# An antibody Fv against the proline loop of an HMA domain

A proline sits in the middle of this site, on a loop between a helix and a strand, with an isoleucine just beyond it and glutamates on either side. It belongs to an HMA domain-containing protein from Bacillaceae, and the binder is an antibody Fv. All structures and changes in binding described here come from computation, not from experiment.

Target sequence: MMKAVLQIEPLGCAGCVKKIEDHLSQLNGVKSVNVFPQLGKVRMVFDQTKVNEERLEKTMSTLGFPVISIRN

Starting Fv: VH: EVQLQQSGPGLVKPSQTLSLTCAISGDSINTRVAFWNWIRQSPSRGLEWLGRTFVRYAQVNDYAVSVKSRITINPDTSKNQFSLQLNSVTPEDTAVYYCARLSYLVIGGSPYRGTDVWGQGTMVTVSS VL: QAVVTQPASVSGSPGQSITISCTGTSSNVLRSNGVSWYQQHPGKAPKLIIYEDSNRPSGISYRFSGSKSGNTASLTISGLQAEDEANYYCSSYVGGLSFGGGTKVTVL

Predicted structure:
């Protein structure tokens, strides 16, 4: 299991948190997703043999939330 | 060295579309984690952010509320450029227009934002 | 509406220090968001001199220093020189890039 924090811009809309949580949680290998909208952080626990950081970043970009950095 | 080079007409008639292009050299529009901005400056309003595009995996655009109904920013990854279109211009759109890169500078593992590269500016006059 | 405010002008004599303030229009704007500062000479594009409150880009003189306390950021120019006569803008990133109205620095 791997932990990562995705940095995005702070979120101002209520539906944005659910949109992020729902789409990331559907990815095979994602164990948990915690969104901190005021900080613009998405904390993740995932199985690195099933999903990687590039896939997580691509998913966020497709949802309209550019990933600024990723920290392990 | 990263440079932003602007092009486009400096005179536009009212009700027409203002179109500018920003060419990027020394950097890539679609592989860097950066926002590509348009900003304008006039004596009455000072520096005014208009909008931006982010082009990594998918295009994500954001526009200032004041111009959102009239603005389009288009990246062109094949030419390493991004453009501004502002529709239905009036004399109040007369300004110097700048393109600028907002990049993320990493210090001690933390990302730090800076609008660190600016184009040379294009004076656009909206007049009959 | 402006997200940050600045004084319209500040002046000082050569060799002195001056400080330009930048205050968020709402009490928490600058607590949560980094502040950048730009120098602009007439006819030139703005130049980044401070980012994220207090950091200087390569090539910027250490005479320029930035700080932030609560909802107010400050730019200090020490050892004031004639070349420092310019307009100075603070900026904050809140749902987009927001600029203050600018401060004209006059070297007396």

Numbering runs sequentially along each chain, with no antibody scheme. Binder residues are marked heavy or light, and all others belong to the target.

In the starting model, heavy F35, F54 and V60 surround the target's P66, while heavy V33 and Y104 rest against I68. Heavy R52 forms a salt bridge with E9, which also lies near heavy F35 and the like-charged heavy D62. Along the target's helix, heavy R56 pairs with E57, heavy Y57 lies across E54, E57 and K58, and heavy A58 meets S61. Each trial is compared with the baseline, the best design up to that point.

## The strand at I68, the glutamate E9 and the helix end

Trial 1, heavy Y104D, gives a large predicted loss. The CDR-H3 tyrosine lies against the target's I68, and with aspartate the complex cannot be modelled reliably. A short carboxylate probably covers isoleucine poorly, and it would add negative charge near E9.

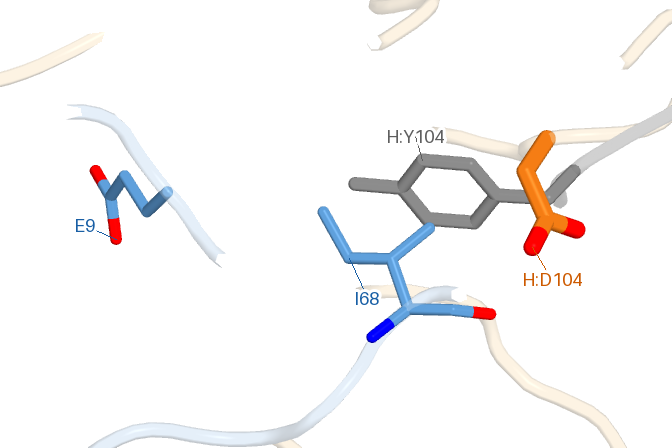
Heavy Y104D beside target E9 and I68, with the old side chain in gray, the new one in orange and target residues in blue. Only one of the repeated predictions is pictured each time, with dashes for its possible hydrogen bonds; the description keeps to bonds found in a majority of the models.

Trial 2 combines heavy Y104M with light Y93N, and predicted affinity is much lower. Again the binding arrangement is uncertain. Methionine is hydrophobic but lacks the tyrosine's flat ring and hydroxyl. Light Y93, in CDR-L3, has no consistent target contact in the baseline, yet it could support neighbouring loops, so neither edit can be blamed alone.

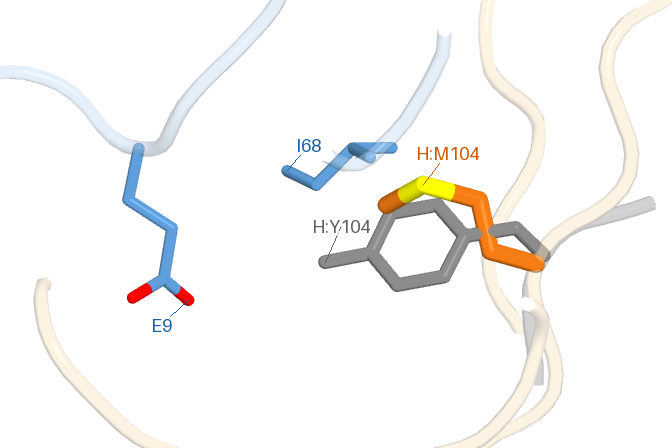
Heavy Y104M near target E9 and I68, with the variant laid onto the earlier pose.

With heavy R52H and V60Q, trial 3 is expected to be a far weaker binder. These CDR-H2 edits remove the arginine paired with the target's E9 and the valine against G64 and P66, and no dependable pose emerges. Histidine is shorter and mostly neutral, while glutamine brings a polar group to a nonpolar contact. Either could be responsible.

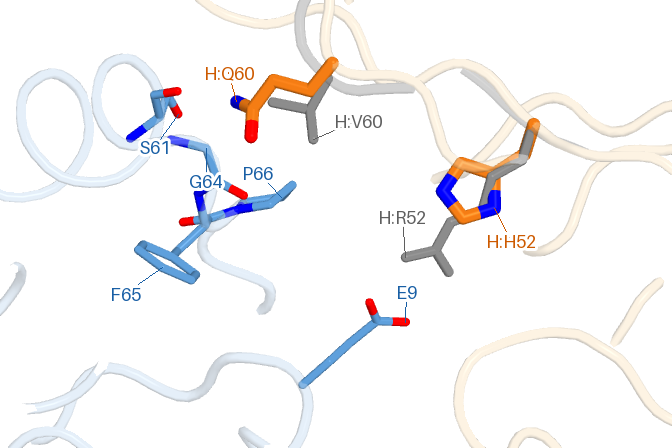
Heavy V60Q and R52H near target E9, G64 and P66, with the variant laid onto the earlier pose.

Heavy Y104W, in trial 4, lowers predicted affinity. Tryptophan keeps the contact with the target's I68 and also presses on E9. Heavy R32 picks up E57, V67 and I68, while heavy V33 leaves I68 and heavy A58 leaves S61. The larger ring may shift how the Fv sits. Of the residues tried here, tyrosine appears to offer the best size and shape.

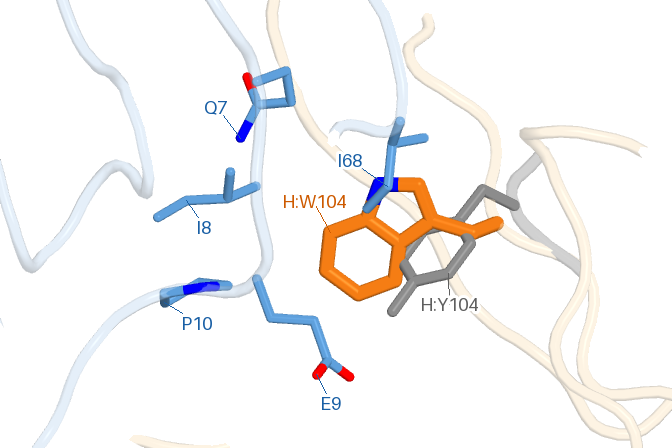
Heavy Y104W among target Q7, E9 and I68, with the old binder laid onto the new pose.

A large predicted loss follows heavy A58N in trial 5. The CDR-H2 alanine sits against the target's S61, and the asparagine variant has no trustworthy pose. There may be little room for more than a methyl group this close to the helix. The starting design remains the baseline.

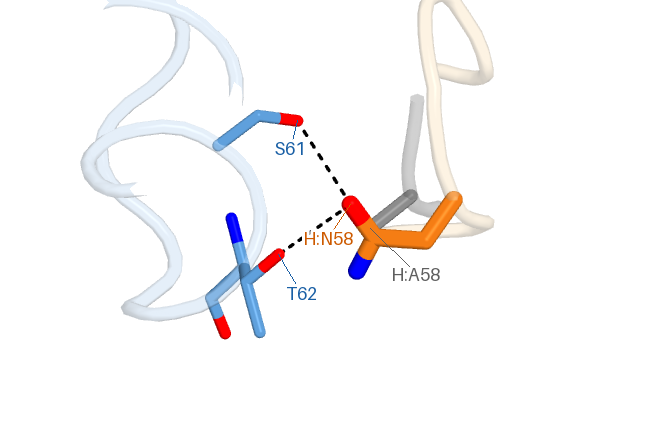
Heavy A58N next to target S61 and T62.

## CDR-H3, CDR-H1 and the helix face

Trial 6, heavy S110N, gives a predicted gain. Neither residue makes lasting contact with the target from this CDR-H3 position. Elsewhere, heavy R32 forms a salt bridge with E57 and lies against V67 and I68, as heavy V33 loses its hold on I68. The effect may be indirect, through loop shape. The same arginine contacts accompany a loss in trial 4, so they cannot be the whole explanation. Heavy S110N joins the baseline.

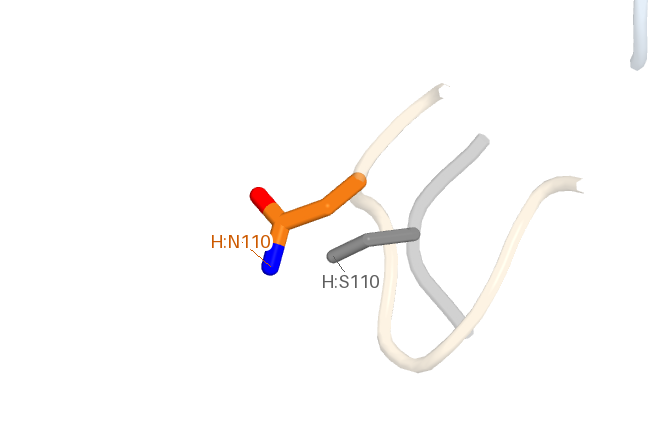
Heavy S110N, with the old binder laid onto the new pose and no target residue close enough to draw.

Predicted affinity is far lower in trial 7, which makes heavy Y57S. The CDR-H2 tyrosine spans the target's E54, E57 and K58, whereas serine only grazes E57, K58 and S61. Heavy V60 also replaces heavy A58 against S61. Glutamate and lysine have nonpolar stems that a ring can cover, and serine is probably too small to do so.

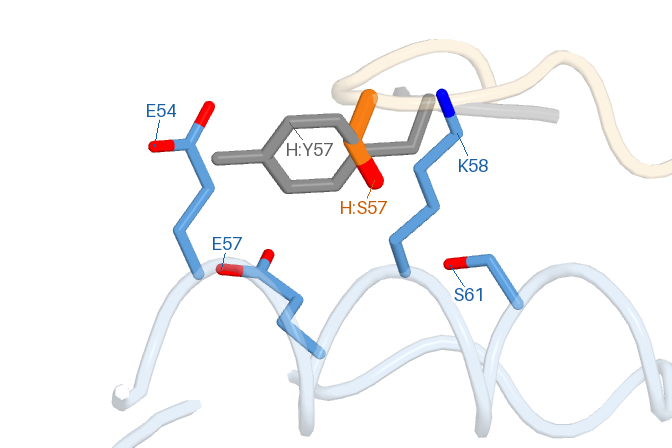
Heavy Y57S facing target E54, E57, K58 and S61.

Trial 8 tries heavy Y57N, also expected to be a much weaker binder. Asparagine keeps contact with the target's E57 and K58 but no longer reaches E54. Together with serine, it suggests that this face needs a broad side chain, which a small polar group cannot replace.

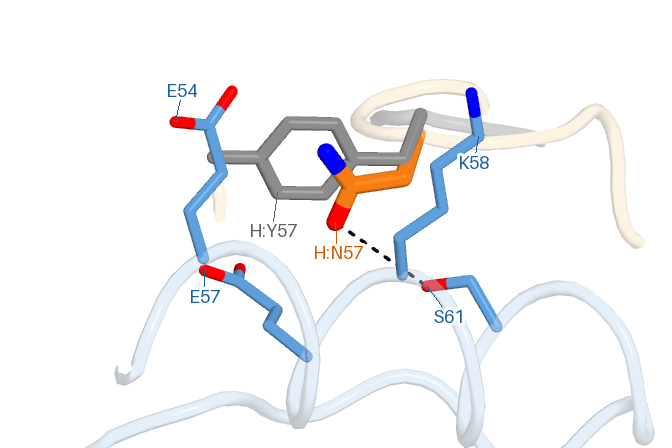
Heavy Y57N facing target E54, E57, K58 and S61.

Heavy V33T and G114R together raise predicted affinity in trial 9. In CDR-H1, threonine brushes the target's I68 as lightly as valine does. In CDR-H3, neither the old glycine nor the new arginine holds a target contact, and a salt bridge between heavy R113 and E9 disappears. The contacts do not explain the gain, and the edits are not tested separately. Both enter the baseline.

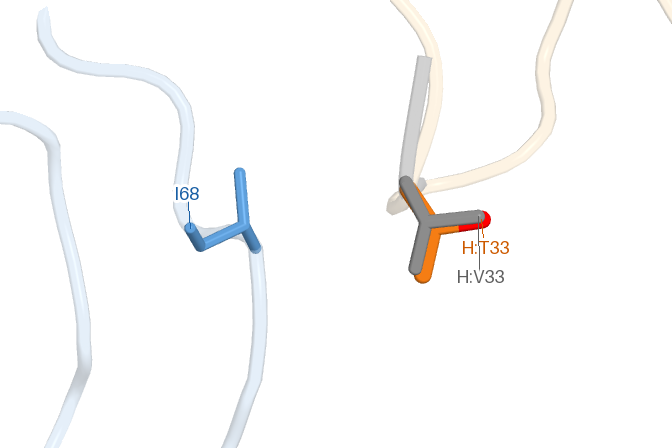
Heavy V33T beside target I68.

## The approach to P66 and the helix glutamate E57

In trial 10, heavy F35W brings a large predicted loss. The CDR-H1 phenylalanine fits against the target's E9 and P66, and with tryptophan the Fv cannot be placed with confidence. The added bulk probably crowds a closely fitted part of the interface.

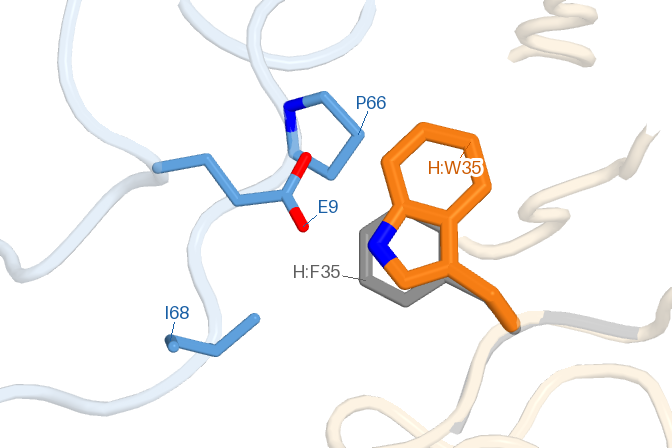
Heavy F35W near target E9, P66 and I68, with the variant laid onto the earlier pose.

Trial 11 pairs heavy F35Y with R56G, and predicted affinity falls sharply. Tyrosine keeps the target's P66 but loses E9. Glycine gives up everything the CDR-H2 arginine provides: packing and a salt bridge with E57, and a hydrogen bond from its own backbone to S61. Heavy R32 also leaves V67 and I68, and heavy A58 leaves S61. Losing the arginine is a plausible cause, though the added hydroxyl may contribute.

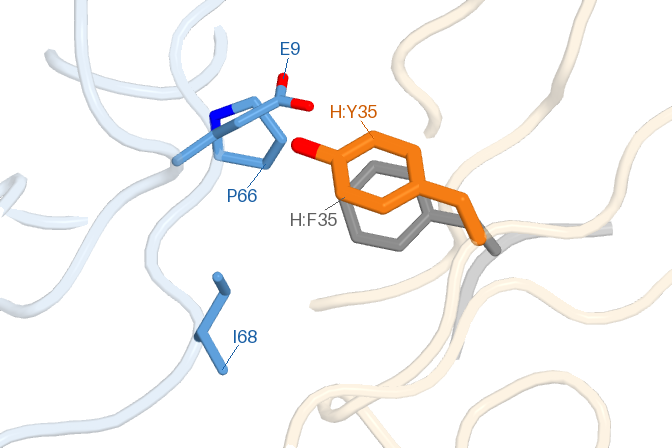
Heavy F35Y near target E9, P66 and I68.

The heavy R32K variant of trial 12 is expected to be a weaker binder. Lysine preserves this CDR-H1 position's salt bridge with the target's E57 but not its packing on V67 and I68. Heavy R56 loses its packing and salt bridge with E57, while heavy Y57 gains a hydrogen bond there. Charge alone seems insufficient, and arginine's flat guanidinium group may be what lets it cover the nonpolar residues too.

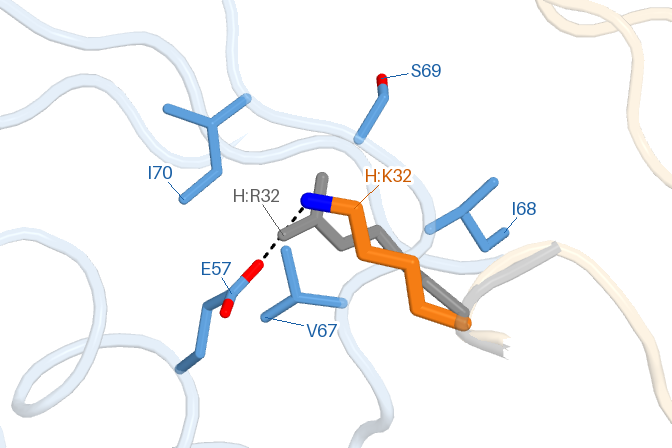
Heavy R32K among target E57, V67 and I68.

Trial 13 makes heavy R56F, for a large predicted loss. Phenylalanine only skims the target's E57 and S61, without the arginine's salt bridge or backbone hydrogen bond. Since a bulky neutral ring cannot stand in, the position probably needs positive charge and reach, a reading that also fits the glycine in trial 11.

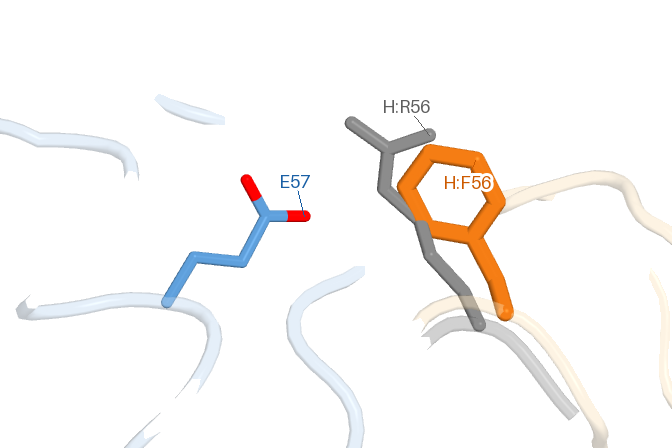
Heavy R56F beside target E57.

## The rim at Q7 and the backbone at V67

Trial 14, heavy P111L with light V29I, leaves predicted affinity essentially unchanged. In CDR-H3, leucine keeps the proline's contact with the target's Q7 and extends to I68. The CDR-L1 position stays clear of the target with either residue. The extra contact brings no net benefit in this pairing, and neither edit is kept.

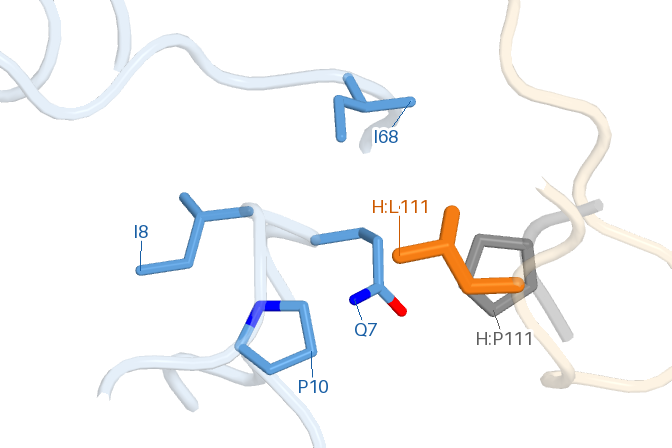
Heavy P111L near target Q7 and I68.

With heavy F54Y in trial 15, predicted affinity is higher. The CDR-H2 ring still rests on the target's P66, and its new hydroxyl forms a hydrogen bond with the backbone of V67. The gain plausibly comes from adding a polar partner while preserving the existing packing. The edit is carried forward.

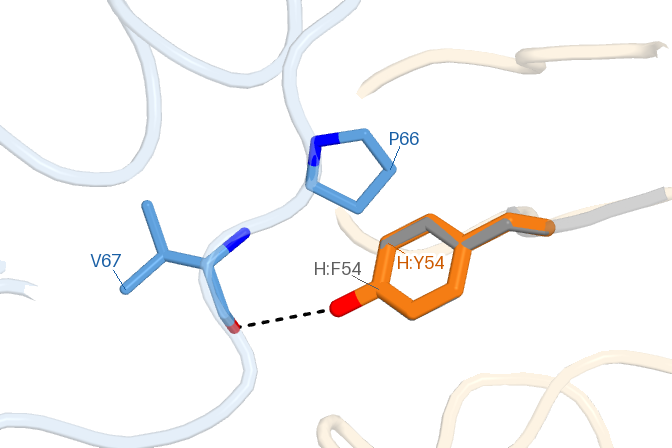
Heavy F54Y against target P66 and V67.

## What the site asks of a binder

The best design carries heavy V33T, F54Y, S110N and G114R. It shows a large predicted gain over the start, and its interface is modelled with confidence.

Final Fv: VH: EVQLQQSGPGLVKPSQTLSLTCAISGDSINTRTAFWNWIRQSPSRGLEWLGRTYVRYAQVNDYAVSVKSRITINPDTSKNQFSLQLNSVTPEDTAVYYCARLSYLVIGGNPYRRTDVWGQGTMVTVSS VL: QAVVTQPASVSGSPGQSITISCTGTSSNVLRSNGVSWYQQHPGKAPKLIIYEDSNRPSGISYRFSGSKSGNTASLTISGLQAEDEANYYCSSYVGGLSFGGGTKVTVL

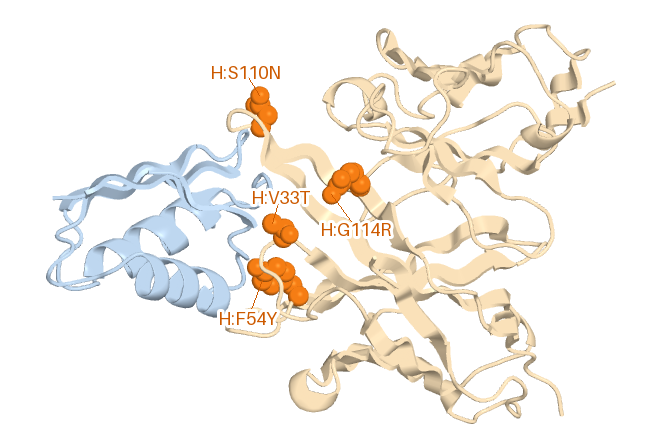
The whole final complex, with the target in pale blue, the binder in pale orange and side chains that differ from the start as orange spheres.

The predictions favor a heavy-chain interface with well-fitted aromatic rings around the target's P66 and I68. That means phenylalanine at heavy 35, tyrosine at heavy 54 to reach the V67 backbone, and tyrosine at heavy 104, which in the final model also hydrogen bonds to E9. At the rim, the backbone of heavy G109 bonds to K41, and heavy P111 meets Q7.

On the helix, they favor a broad tyrosine at heavy 57, a small alanine at heavy 58, and arginines at heavy 32 and 56 facing the target's E57. Heavy R52 against E9 and heavy V60 against G64 and P66 are worth retaining, although they are only tested together. Heavy N110 and the T33 and R114 pair are favored for reasons the contacts leave unclear.

The changes to avoid, by these predictions, are tryptophan at heavy 35 or 104, aspartate at heavy 104, small polar residues at heavy 57, asparagine at heavy 58, and replacement of the arginines facing the target's E57.